User: The chemical problem here is a mixed surface. On the DUF971 domain-containing protein from Chitinibacteraceae, greasy residues (Ile62, Ile79, Ala40, Leu43) sit among polar and charged ones (Thr36, Gln39, Arg34, Arg77, Lys87). A binder must cover the grease without leaving the polar groups poorly matched. The starting binder is a nanobody, and both chains are numbered sequentially from their first residue.

Target sequence: MNPVQLELTPKVLRVSWADLRAEFSFPQLRAECRCTECQAAWLQGEKPDIQPGLVVRDITLIGYYAIQLHFSDGHERGIFPWDYLYKLAINH
Starting nanobody: QVQLVETGGGLVQAGGSLRLSCAASGNIDSIDLMGWFRQAPGKQRELVAAIYDFGFPEYADSVKGRFTISRDNTKGSVYLQMNSLKPEDTAVYYCAAIEDLFSDTPEYYWGRGTQVTVSS

Modelled complex:
Amino acid sequence: MNPVQLELTPKVLRVSWADLRAEFSFPQLRAECRCTECQAAWLQGEKPDIQPGLVVRDITLIGYYAIQLHFSDGHERGIFPWDYLYKLAINH
Amino acid sequence: QVQLVETGGGLVQAGGSLRLSCAASGNIDSIDLMGWFRQAPGKQRELVAAIYDFGFPEYADSVKGRFTISRDNTKGSVYLQMNSLKPEDTAVYYCAAIEDLFSDTPEYYWGRGTQVTVSS
Repeated sequence: MNPVQLELTPKVLRVSWADLRAEFSFPQLRAECRCTECQAAWLQGEKPDIQPGLVVRDITLIGYYAIQLHFSDGHERGIFPWDYLYKLAINH
Repeated sequence: QVQLVETGGGLVQAGGSLRLSCAASGNIDSIDLMGWFRQAPGKQRELVAAIYDFGFPEYADSVKGRFTISRDNTKGSVYLQMNSLKPEDTAVYYCAAIEDLFSDTPEYYWGRGTQVTVSS
């Protein structure tokens, strides 16, 4: 389910679909990262140390399926499929 | 349930190549991520490479440029081509699959592992 609008602001990522608008804080997105590096850390009982000033510096499109978020803590492997972001938005 | 069977391990000289295969069976429609972890004696299990069902690969820095992961979704198989092997690559290599990765209840599946030994 591809969004109709994507906006990166200093505080949130805004994603709009035809039927839903959502804002995601950067700490939330960092905590919800499901990339392989985060999965490996989770299997070892580790969680990211999320700083209050964490931001997303940049976004890379991954085909038509996902975005890659570049976090200010140096974590740049965060792949977020559009369907995952939609699910996060409806599951508050 | 998902079962994973690895093949292709063995003994190889440094600088050589091996190709690992992993076949998934069972209810494979919901597998979002397949990949390889490895564990050397006395070390923690570490990520080697993984690939999403939409074809995007990820690699550990230590293997980038030497290893290539690929996936055949129709067979439920994942492959690891390992080139320019080093003694430091010696480990048991485990196939892994994650069902429903982007849900509240991801399910992790592991193969029994296959030994890779790189002699100097």

Expert: The structures and the effects on binding are both computed estimates, and no experiment has tested them. The starting design is the first reference, and a mutant replaces it only if its predicted binding is better.

User: Phe56, in the nanobody's CDR2 loop, packs against the target's Ile62 and Ile79. Real talk, is Phe56 to Leu bad news for binding?

Expert: Yes, predicted binding suffers, so the reference stays. The model places Leu56 too uncertainly to assign it any contacts. Leucine is greasy but smaller than phenylalanine and has no aromatic ring, so it probably covers the two isoleucines less well.

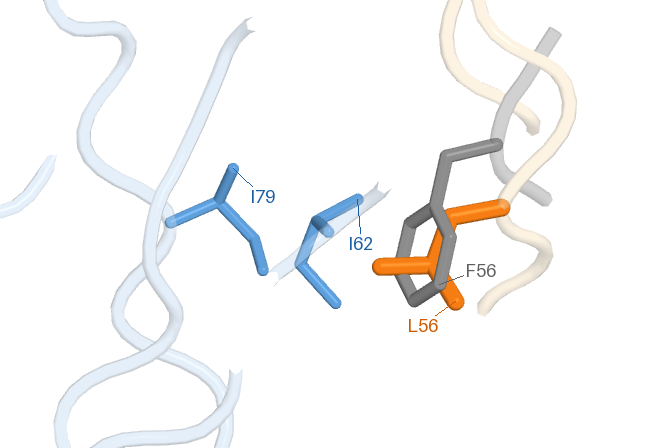
Phe56 to Leu near the target's Ile62 and Ile79, with the old side chain in gray, the new one in orange and target residues in blue. The close-ups each come from a single predicted structure, whose polar contacts are dashed; the discussion ignores those that don't recur across predictions.

User: Phe102, in CDR3, packs on the target's Arg34, Pro81 and Tyr84. Is the Phe102 to Trp mutant a stronger or weaker binder than the reference?

Expert: Much stronger, by prediction, and it becomes the new reference. Trp102 packs on the same three residues, and its larger aromatic surface probably fills that area better. Elsewhere, the binder's Tyr52 gains a hydrogen bond to Thr36 and Leu47 now packs on Ala40. Leu33 loses its packing on Thr36, and Arg77 loses both a salt bridge with Asp61 and a hydrogen bond from the backbone of Tyr59.

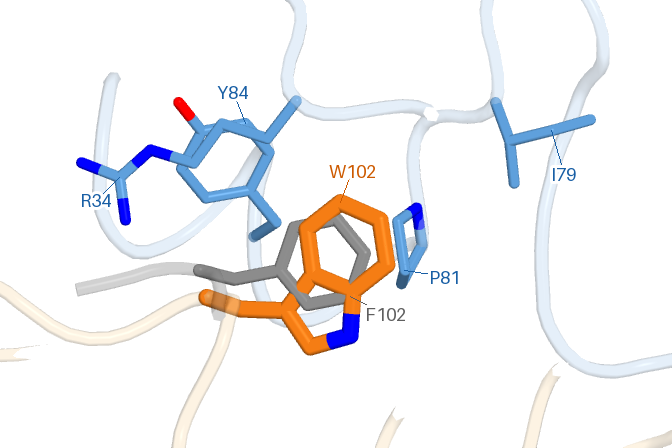
Phe102 to Trp beside the target's Arg34, Ile79, Pro81 and Tyr84.

User: Two replacements come together next: Tyr52 to Ile and Tyr59 to His. Tyr52, in CDR2, hydrogen-bonds to both the backbone and the side chain of the target's Thr36 and packs on Ile79. Tyr59 only grazes Arg77. Does the pair improve binding to the target?

Expert: No, it makes predicted binding much worse, and the reference is unchanged. Neither new residue is placed with confidence. Isoleucine has no polar group in its side chain, so it cannot make Tyr52's hydrogen bonds to Thr36. That is a likely cause, though the pair doesn't separate it from the change at 59.

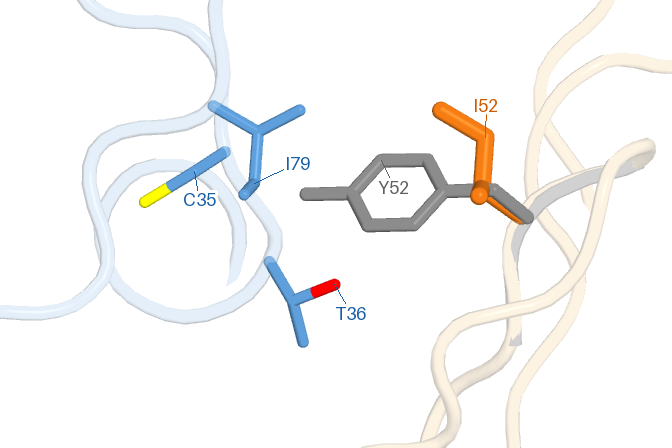
Tyr52 to Ile, laid onto the earlier design's pose, near the target's Cys35, Thr36 and Ile79.

User: Now Glu58 to Tyr in CDR2 with Ser103 to Leu in CDR3. Glu58 hydrogen-bonds to the target's Thr36 and packs on Arg77, while Ser103 uses its backbone to hydrogen-bond to Arg34. Does this mutant represent an improvement in binding?

Expert: Yes, a plain improvement in predicted binding, and it is the new reference. Tyr58 packs on Thr36 and Glu37, Leu103 keeps the backbone hydrogen bond to Arg34, and the binder's Leu33 packs on Thr36 again. Tyrosine's broader surface may help, but the two replacements are not tested apart, so neither can claim the gain.

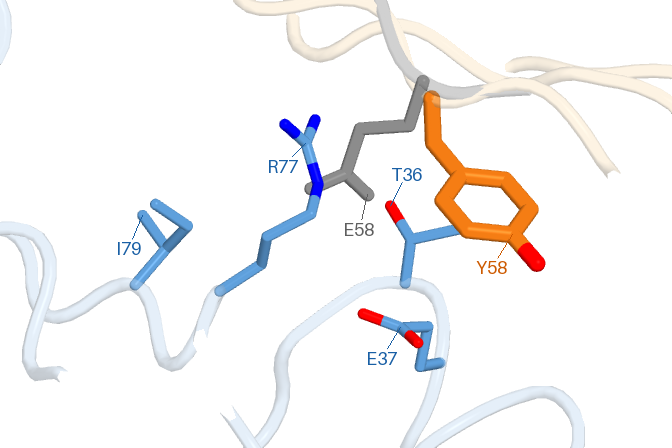
Glu58 to Tyr near the target's Thr36, Glu37, Arg77 and Ile79.

User: Consider Phe54 to Met with Phe56 to Ile, both in CDR2. Phe54 packs on the target's Ile62, Tyr65, Ala66 and Ile79. Phe56 now packs on Ile62, Gln68, Arg77 and Ile79. If both were made, would binding suffer?

Expert: Yes, the model expects a large loss, and the reference holds. Met54 keeps only Tyr65, and Ile56 keeps only Ile62 and Ile79. The backbone of Pro57 also loses its hydrogen bond to Arg77, and the binder's Lys64 ends up near that arginine, like charge beside like. Tyr58 does gain a hydrogen bond to Glu37, and Tyr108 packs on Leu43. Losing two aromatic rings from the greasy patch is the likeliest reason, with the blame unshared between them.

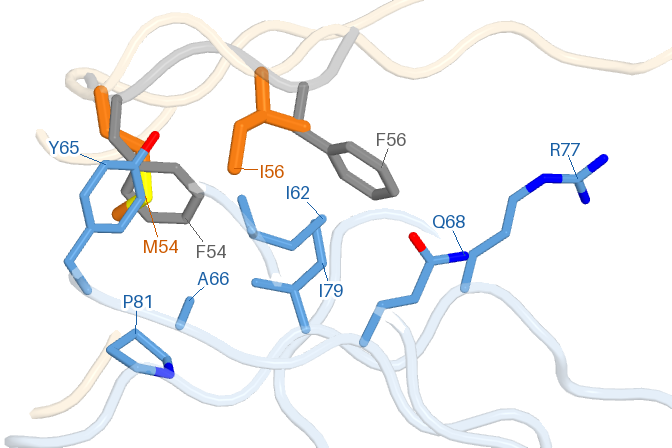
Phe54 to Met and Phe56 to Ile near the target's Ile62, Tyr65, Ala66, Gln68, Arg77, Ile79 and Pro81.

User: Next, Phe56 to Tyr together with Leu101 to Asp. Phe56 has the contacts just described. Leu101, in CDR3, packs on the target's Arg34 and Gln39, and its backbone hydrogen-bonds to Arg34. Does the pair make this binder stickier to the target?

Expert: No, far less sticky by prediction, so the reference remains. Neither new side chain has a reliable placement. Aspartate's charge could in principle suit Arg34, but it gives up leucine's greasy packing. This pair alone cannot say which replacement does the harm.

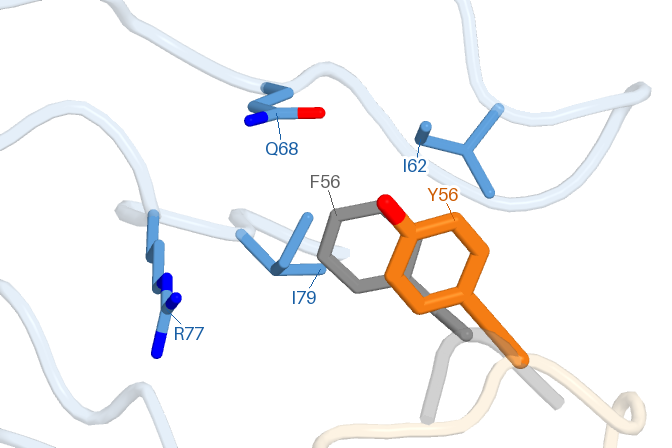
Phe56 to Tyr, from the mutant that also carries Leu101 to Asp, near the target's Ile62, Gln68, Arg77 and Ile79.

User: Then take Phe56 to Tyr alone, against the same reference and the same four contacts. Real talk, is it bad news for binding?

Expert: No, it's neutral news: predicted binding is about the same, and the reference is kept. Tyr56 still packs on Ile62 and Ile79 and adds a hydrogen bond to Gln68, although the binder's Lys64 sits near the like-charged Arg77. Tyrosine keeps the aromatic ring, which probably explains the tolerance. The result also points to Asp101 as the main trouble in the previous pair.

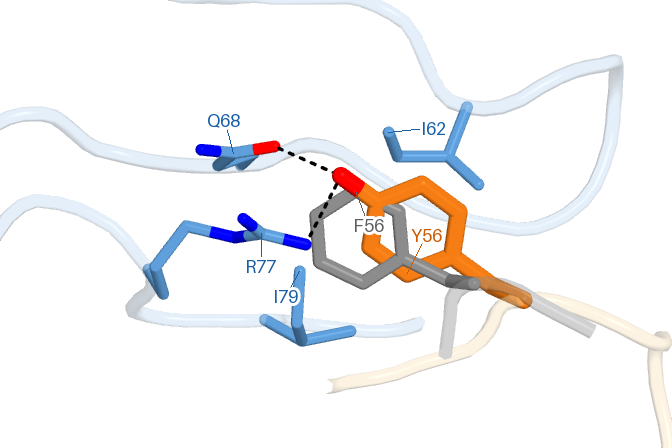
Phe56 to Tyr as a single replacement near the target's Ile62, Gln68, Arg77 and Ile79.

User: Phe56 to Leu returns, now with Leu101 to Ile. Residue 56 lies over Ile62, Gln68, Arg77 and Ile79, and residue 101 over Arg34 and Gln39. Is this mutant a stronger or weaker binder than the reference?

Expert: Weaker, by prediction, and the reference stays. Leu56 keeps Ile62 and Ile79 but loses Gln68 and Arg77. Ile101 keeps its backbone hydrogen bond to Arg34 and its packing on Gln39, but no longer packs on Arg34. Ala50 loses Thr36, Tyr108 shifts from Trp42 to Leu43, and the backbone of Trp102 gains a hydrogen bond to Lys87. The smaller, ringless side chain at 56 probably contributes, but the pair leaves the shares open.

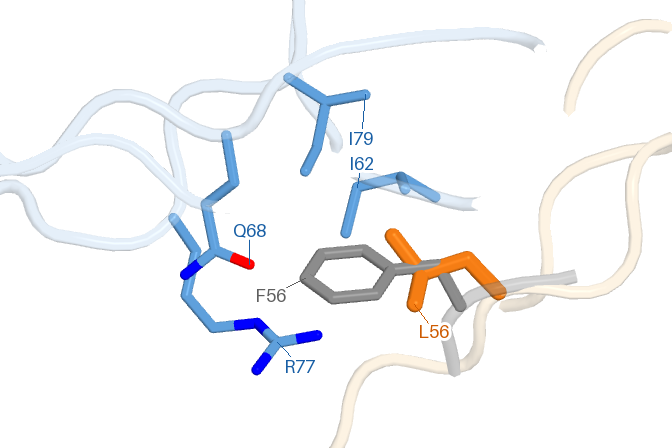
Phe56 to Leu, from the mutant that also carries Leu101 to Ile, near the target's Ile62, Gln68, Arg77 and Ile79.

User: What about Leu101 to Ile on its own? The leucine packs on Arg34 and Gln39 and hydrogen-bonds to Arg34 through its backbone. Does it improve binding to the target?

Expert: No, predicted binding is much worse, and the reference is untouched. The contacts don't explain that. Ile101 keeps every one of leucine's contacts, Trp102 gains a backbone hydrogen bond to Lys87, and the only listed loss is Ala50's packing on Thr36. Oddly, this single replacement fares worse than the pair containing it, so the size of the penalty deserves caution.

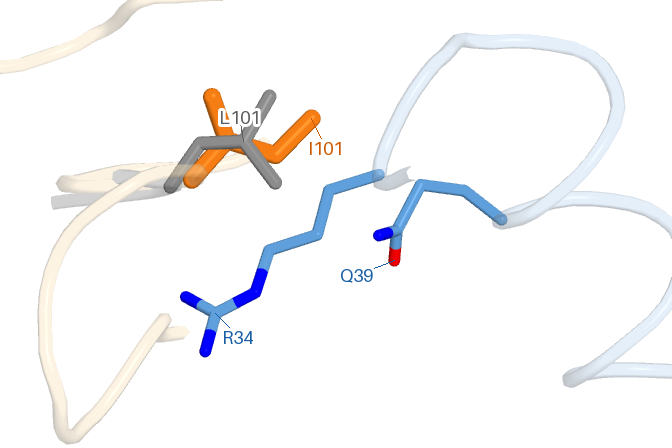
Leu101 to Ile near the target's Arg34 and Gln39.

User: Another pair: Tyr52 to Leu and Tyr108 to Val. Tyr52 hydrogen-bonds to Thr36's backbone and side chain and packs on Ile79. Tyr108, in CDR3, hydrogen-bonds to the target's Gln39 and packs on Trp42. Does this mutant represent an improvement?

Expert: No, a large predicted regression, so the reference carries on. Leu52 keeps Ile79 but loses both hydrogen bonds to Thr36. Val108 packs on Leu43 and loses Gln39 and Trp42, while Phe56 loses Gln68. Two tyrosines give way to smaller side chains with no polar group, which likely costs both packing and hydrogen bonding. The split between them is unknown.

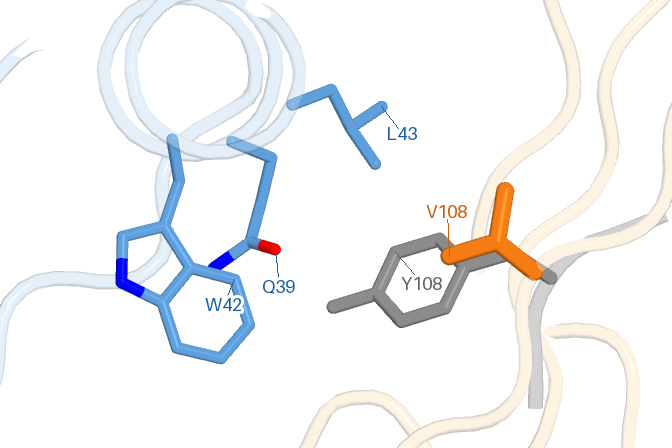
Tyr108 to Val, from the mutant that also carries Tyr52 to Leu, near the target's Gln39, Trp42 and Leu43.

User: If Tyr108 were changed to Pro by itself, giving up a side chain that hydrogen-bonds to Gln39 and packs on Trp42, would binding suffer?

Expert: Yes, heavily, according to the prediction, and the reference stands. Pro108 still packs on Trp42 and adds Leu43, but the hydrogen bond to Gln39 is gone. Leu33 picks up Gln39, and Tyr52 packs on Thr36 while losing a hydrogen bond to it. Proline is rigid and has no aromatic ring, and either property could be the reason.

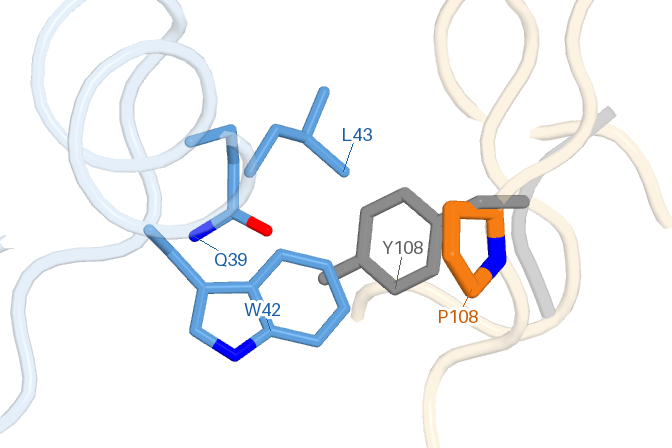
Tyr108 to Pro near the target's Gln39, Trp42 and Leu43.

User: Back at 56, the replacement is Phe56 to Asn, where the ring packs on Ile62, Gln68, Arg77 and Ile79. Does it make this binder stickier to the target?

Expert: No, less sticky by prediction, and the reference is retained. Asn56 hydrogen-bonds to Arg77 through both its backbone and its side chain, but of the old packing only Ile62 remains. New polar contacts apparently don't repay the lost greasy cover.

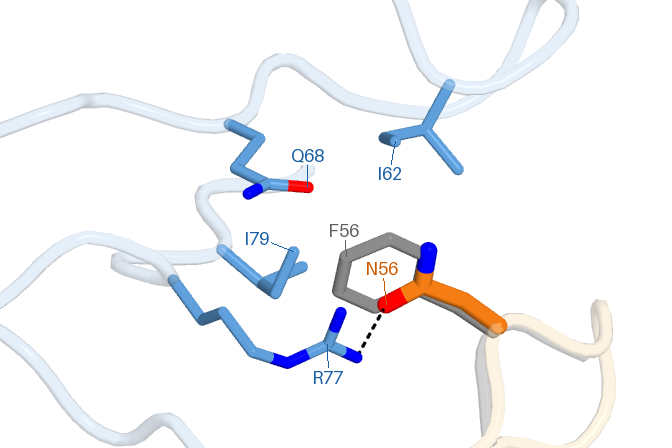
Phe56 to Asn near the target's Ile62, Gln68, Arg77 and Ile79.

User: Ala50, in CDR2, packs on the target's Thr36. Real talk, is Ala50 to Ser bad news for binding?

Expert: Yes, predicted binding suffers, and the reference is not replaced. Ser50 still packs on Thr36 and gains a hydrogen bond to it, but Tyr52 loses one of its own to the same residue. The new polar group may simply compete for a partner already in use.

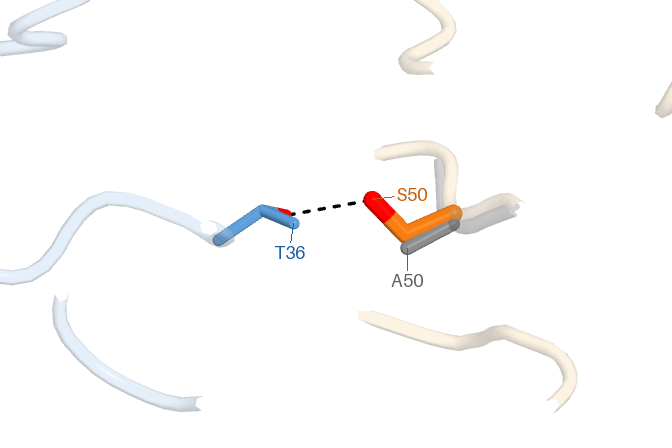
Ala50 to Ser near the target's Thr36.

User: Tyr58 packs on the target's Thr36 and Glu37. Is the Tyr58 to Leu mutant a stronger or weaker binder than the reference?

Expert: Far weaker, by prediction, so the reference persists. Leu58 has no dependable position in the model, so there are no new contacts to read. Leucine brings no polar group to a neighborhood containing Thr36 and Glu37, which may be why it fits poorly.

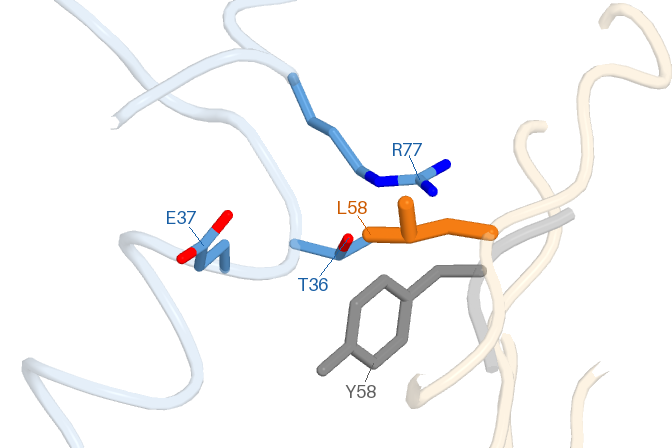
Tyr58 to Leu near the target's Thr36, Glu37 and Arg77.

User: Two CDR3 replacements now: Ile98 to Trp and Tyr108 to Phe. Ile98 packs on Gln39, and Tyr108 hydrogen-bonds to Gln39 and packs on Trp42. Do they improve binding to the target?

Expert: Yes, predicted binding is plainly better, and this mutant becomes the reference. Trp98 both packs on Gln39 and hydrogen-bonds to it, while Phe108 packs on Leu43. The tryptophan may make up for the hydrogen bond that Tyr108 gives up, and position 108 stays aromatic. The two are untested apart, so the credit is shared.

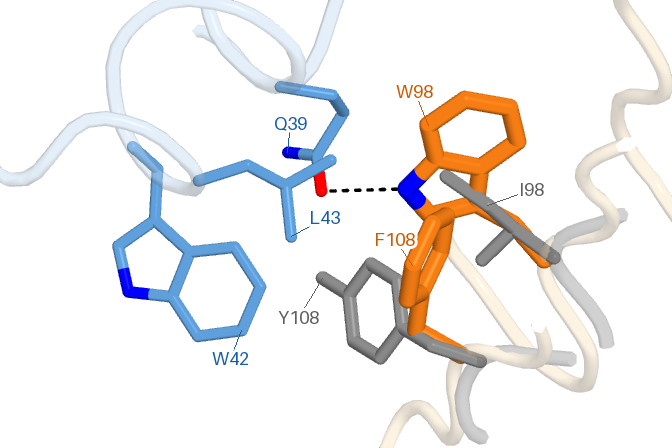
Ile98 to Trp and Tyr108 to Phe near the target's Gln39, Trp42 and Leu43.

User: Against this new reference, combine Phe56 to Tyr with Tyr58 to Glu. Phe56 packs on Ile62, Arg77 and Ile79, and Tyr58 on Thr36, Glu37 and Arg77. Does the mutant represent an improvement?

Expert: No; predicted binding is neither better nor worse, and the reference stays. Tyr56 packs on Ile62 and Ile79 and hydrogen-bonds to Gln68. Glu58 hydrogen-bonds to Thr36 but loses the packing. The new hydrogen bonds probably offset what is lost. Glutamate thus looks tolerable at 58, which adds doubt about how much Tyr58 contributed to the earlier gain.

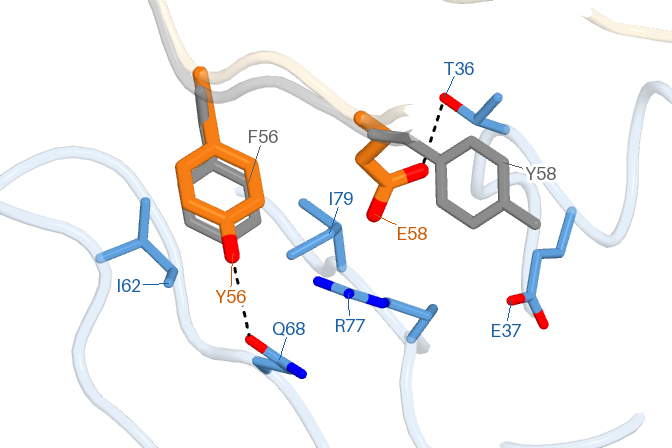
Phe56 to Tyr and Tyr58 to Glu near the target's Thr36, Glu37, Ile62, Gln68, Arg77 and Ile79.

User: Next, Ala50 to Gln with Phe56 to Ser. Ala50 packs on Thr36, and Phe56 on Ile62, Arg77 and Ile79. If both were made, would binding suffer?

Expert: Yes, severely, by prediction, and the reference is kept. Neither new side chain is confidently placed. Glutamine is much bulkier than alanine, and serine is far too small to replace a phenylalanine ring. Either could be responsible.

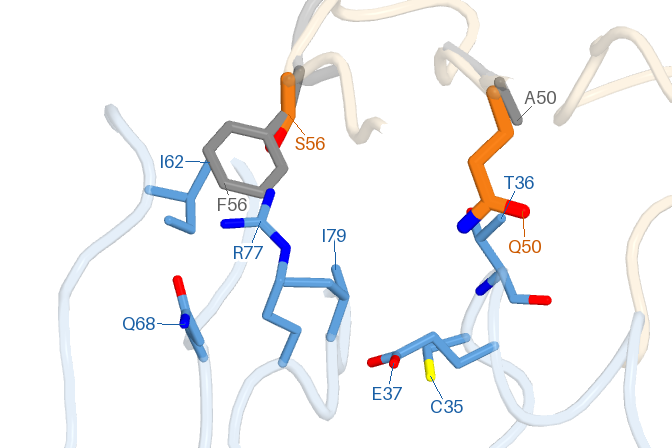
Ala50 to Gln and Phe56 to Ser, laid onto the earlier design's pose, near the target's Cys35, Thr36, Glu37, Ile62, Gln68, Arg77 and Ile79.

User: And Tyr58 to Gln with Trp102 to Phe? Tyr58 packs on Thr36, Glu37 and Arg77, and Trp102 on Arg34, Pro81 and Tyr84. Does this make the binder stickier to the target?

Expert: No, far less sticky by prediction, so the reference stays. Both new residues lack a reliable pose. Returning to the smaller phenylalanine at 102 fits the earlier preference for tryptophan, but the glutamine's share is unknown.

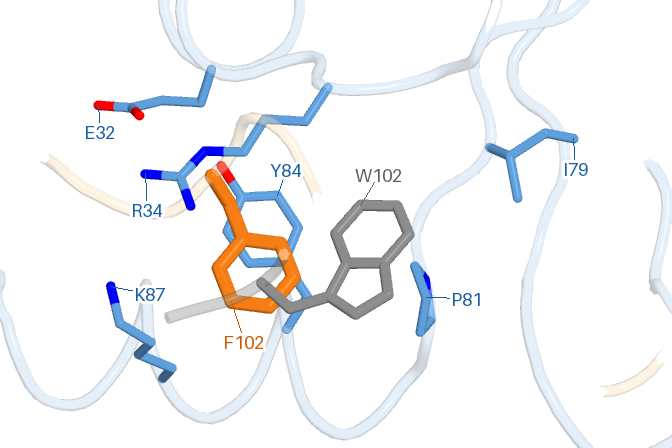
Trp102 to Phe, laid onto the earlier design's pose, near the target's Glu32, Arg34, Ile79, Pro81, Tyr84 and Lys87.

User: Which design comes out best, and how does it differ from the start?

Expert: The best is the mutant that introduced Trp98 and Phe108. It also carries Trp102, Tyr58 and Leu103, and its predicted binding is far better than the starting design's.

Final nanobody: QVQLVETGGGLVQAGGSLRLSCAASGNIDSIDLMGWFRQAPGKQRELVAAIYDFGFPYYADSVKGRFTISRDNTKGSVYLQMNSLKPEDTAVYYCAAWEDLWLDTPEFYWGRGTQVTVSS

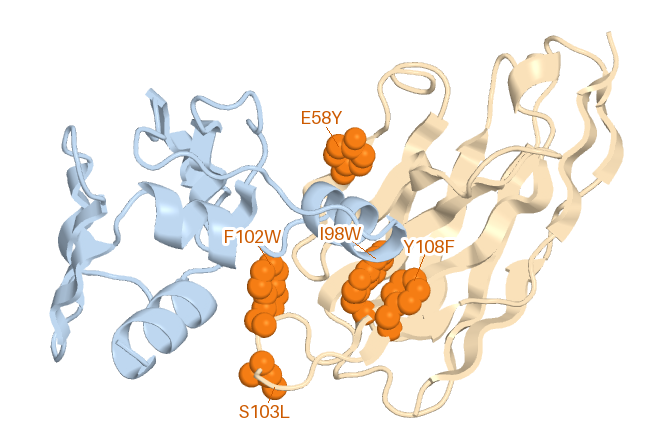
The whole final complex, with the target in pale blue, the nanobody in pale orange and the side chains that differ from the start as orange spheres.

User: So what does this target want from a binder?

Expert: The predictions favor aromatic side chains over the greasy patches. At 56, phenylalanine or tyrosine serves Ile62 and Ile79. Leucine and asparagine each weaken predicted binding there, and isoleucine and serine appear only in losing pairs. Phe54 covers the same patch, though its one replacement, methionine, came with a change at 56. At 102, tryptophan over Arg34, Pro81 and Tyr84 is the clearest single gain.

Near Thr36, the predictions favor a small, greasy Ala50 and a Tyr52 that can hydrogen-bond. Serine at 50 is worse, and glutamine there loses only in company. Isoleucine and leucine at 52 also fail only within pairs. At 58, tyrosine works and glutamate seems tolerated, while leucine is best avoided and glutamine is unresolved.

Around Gln39 and Leu43, the favored combination is Trp98 with an aromatic residue at 108. Proline at 108 is strongly disfavored, and valine is suspect. Leu101 is worth keeping beside Arg34 and Gln39, even though the contacts don't show why isoleucine does so badly. Aspartate there also looks harmful. Leu103 came with Tyr58, so its own value is unknown. Asp104, never varied, pairs its negative charge with Lys87 and is a sensible residue to leave alone.

The broad lesson is to keep aromatic cover on the grease, and not to assume that a new hydrogen bond pays for lost packing.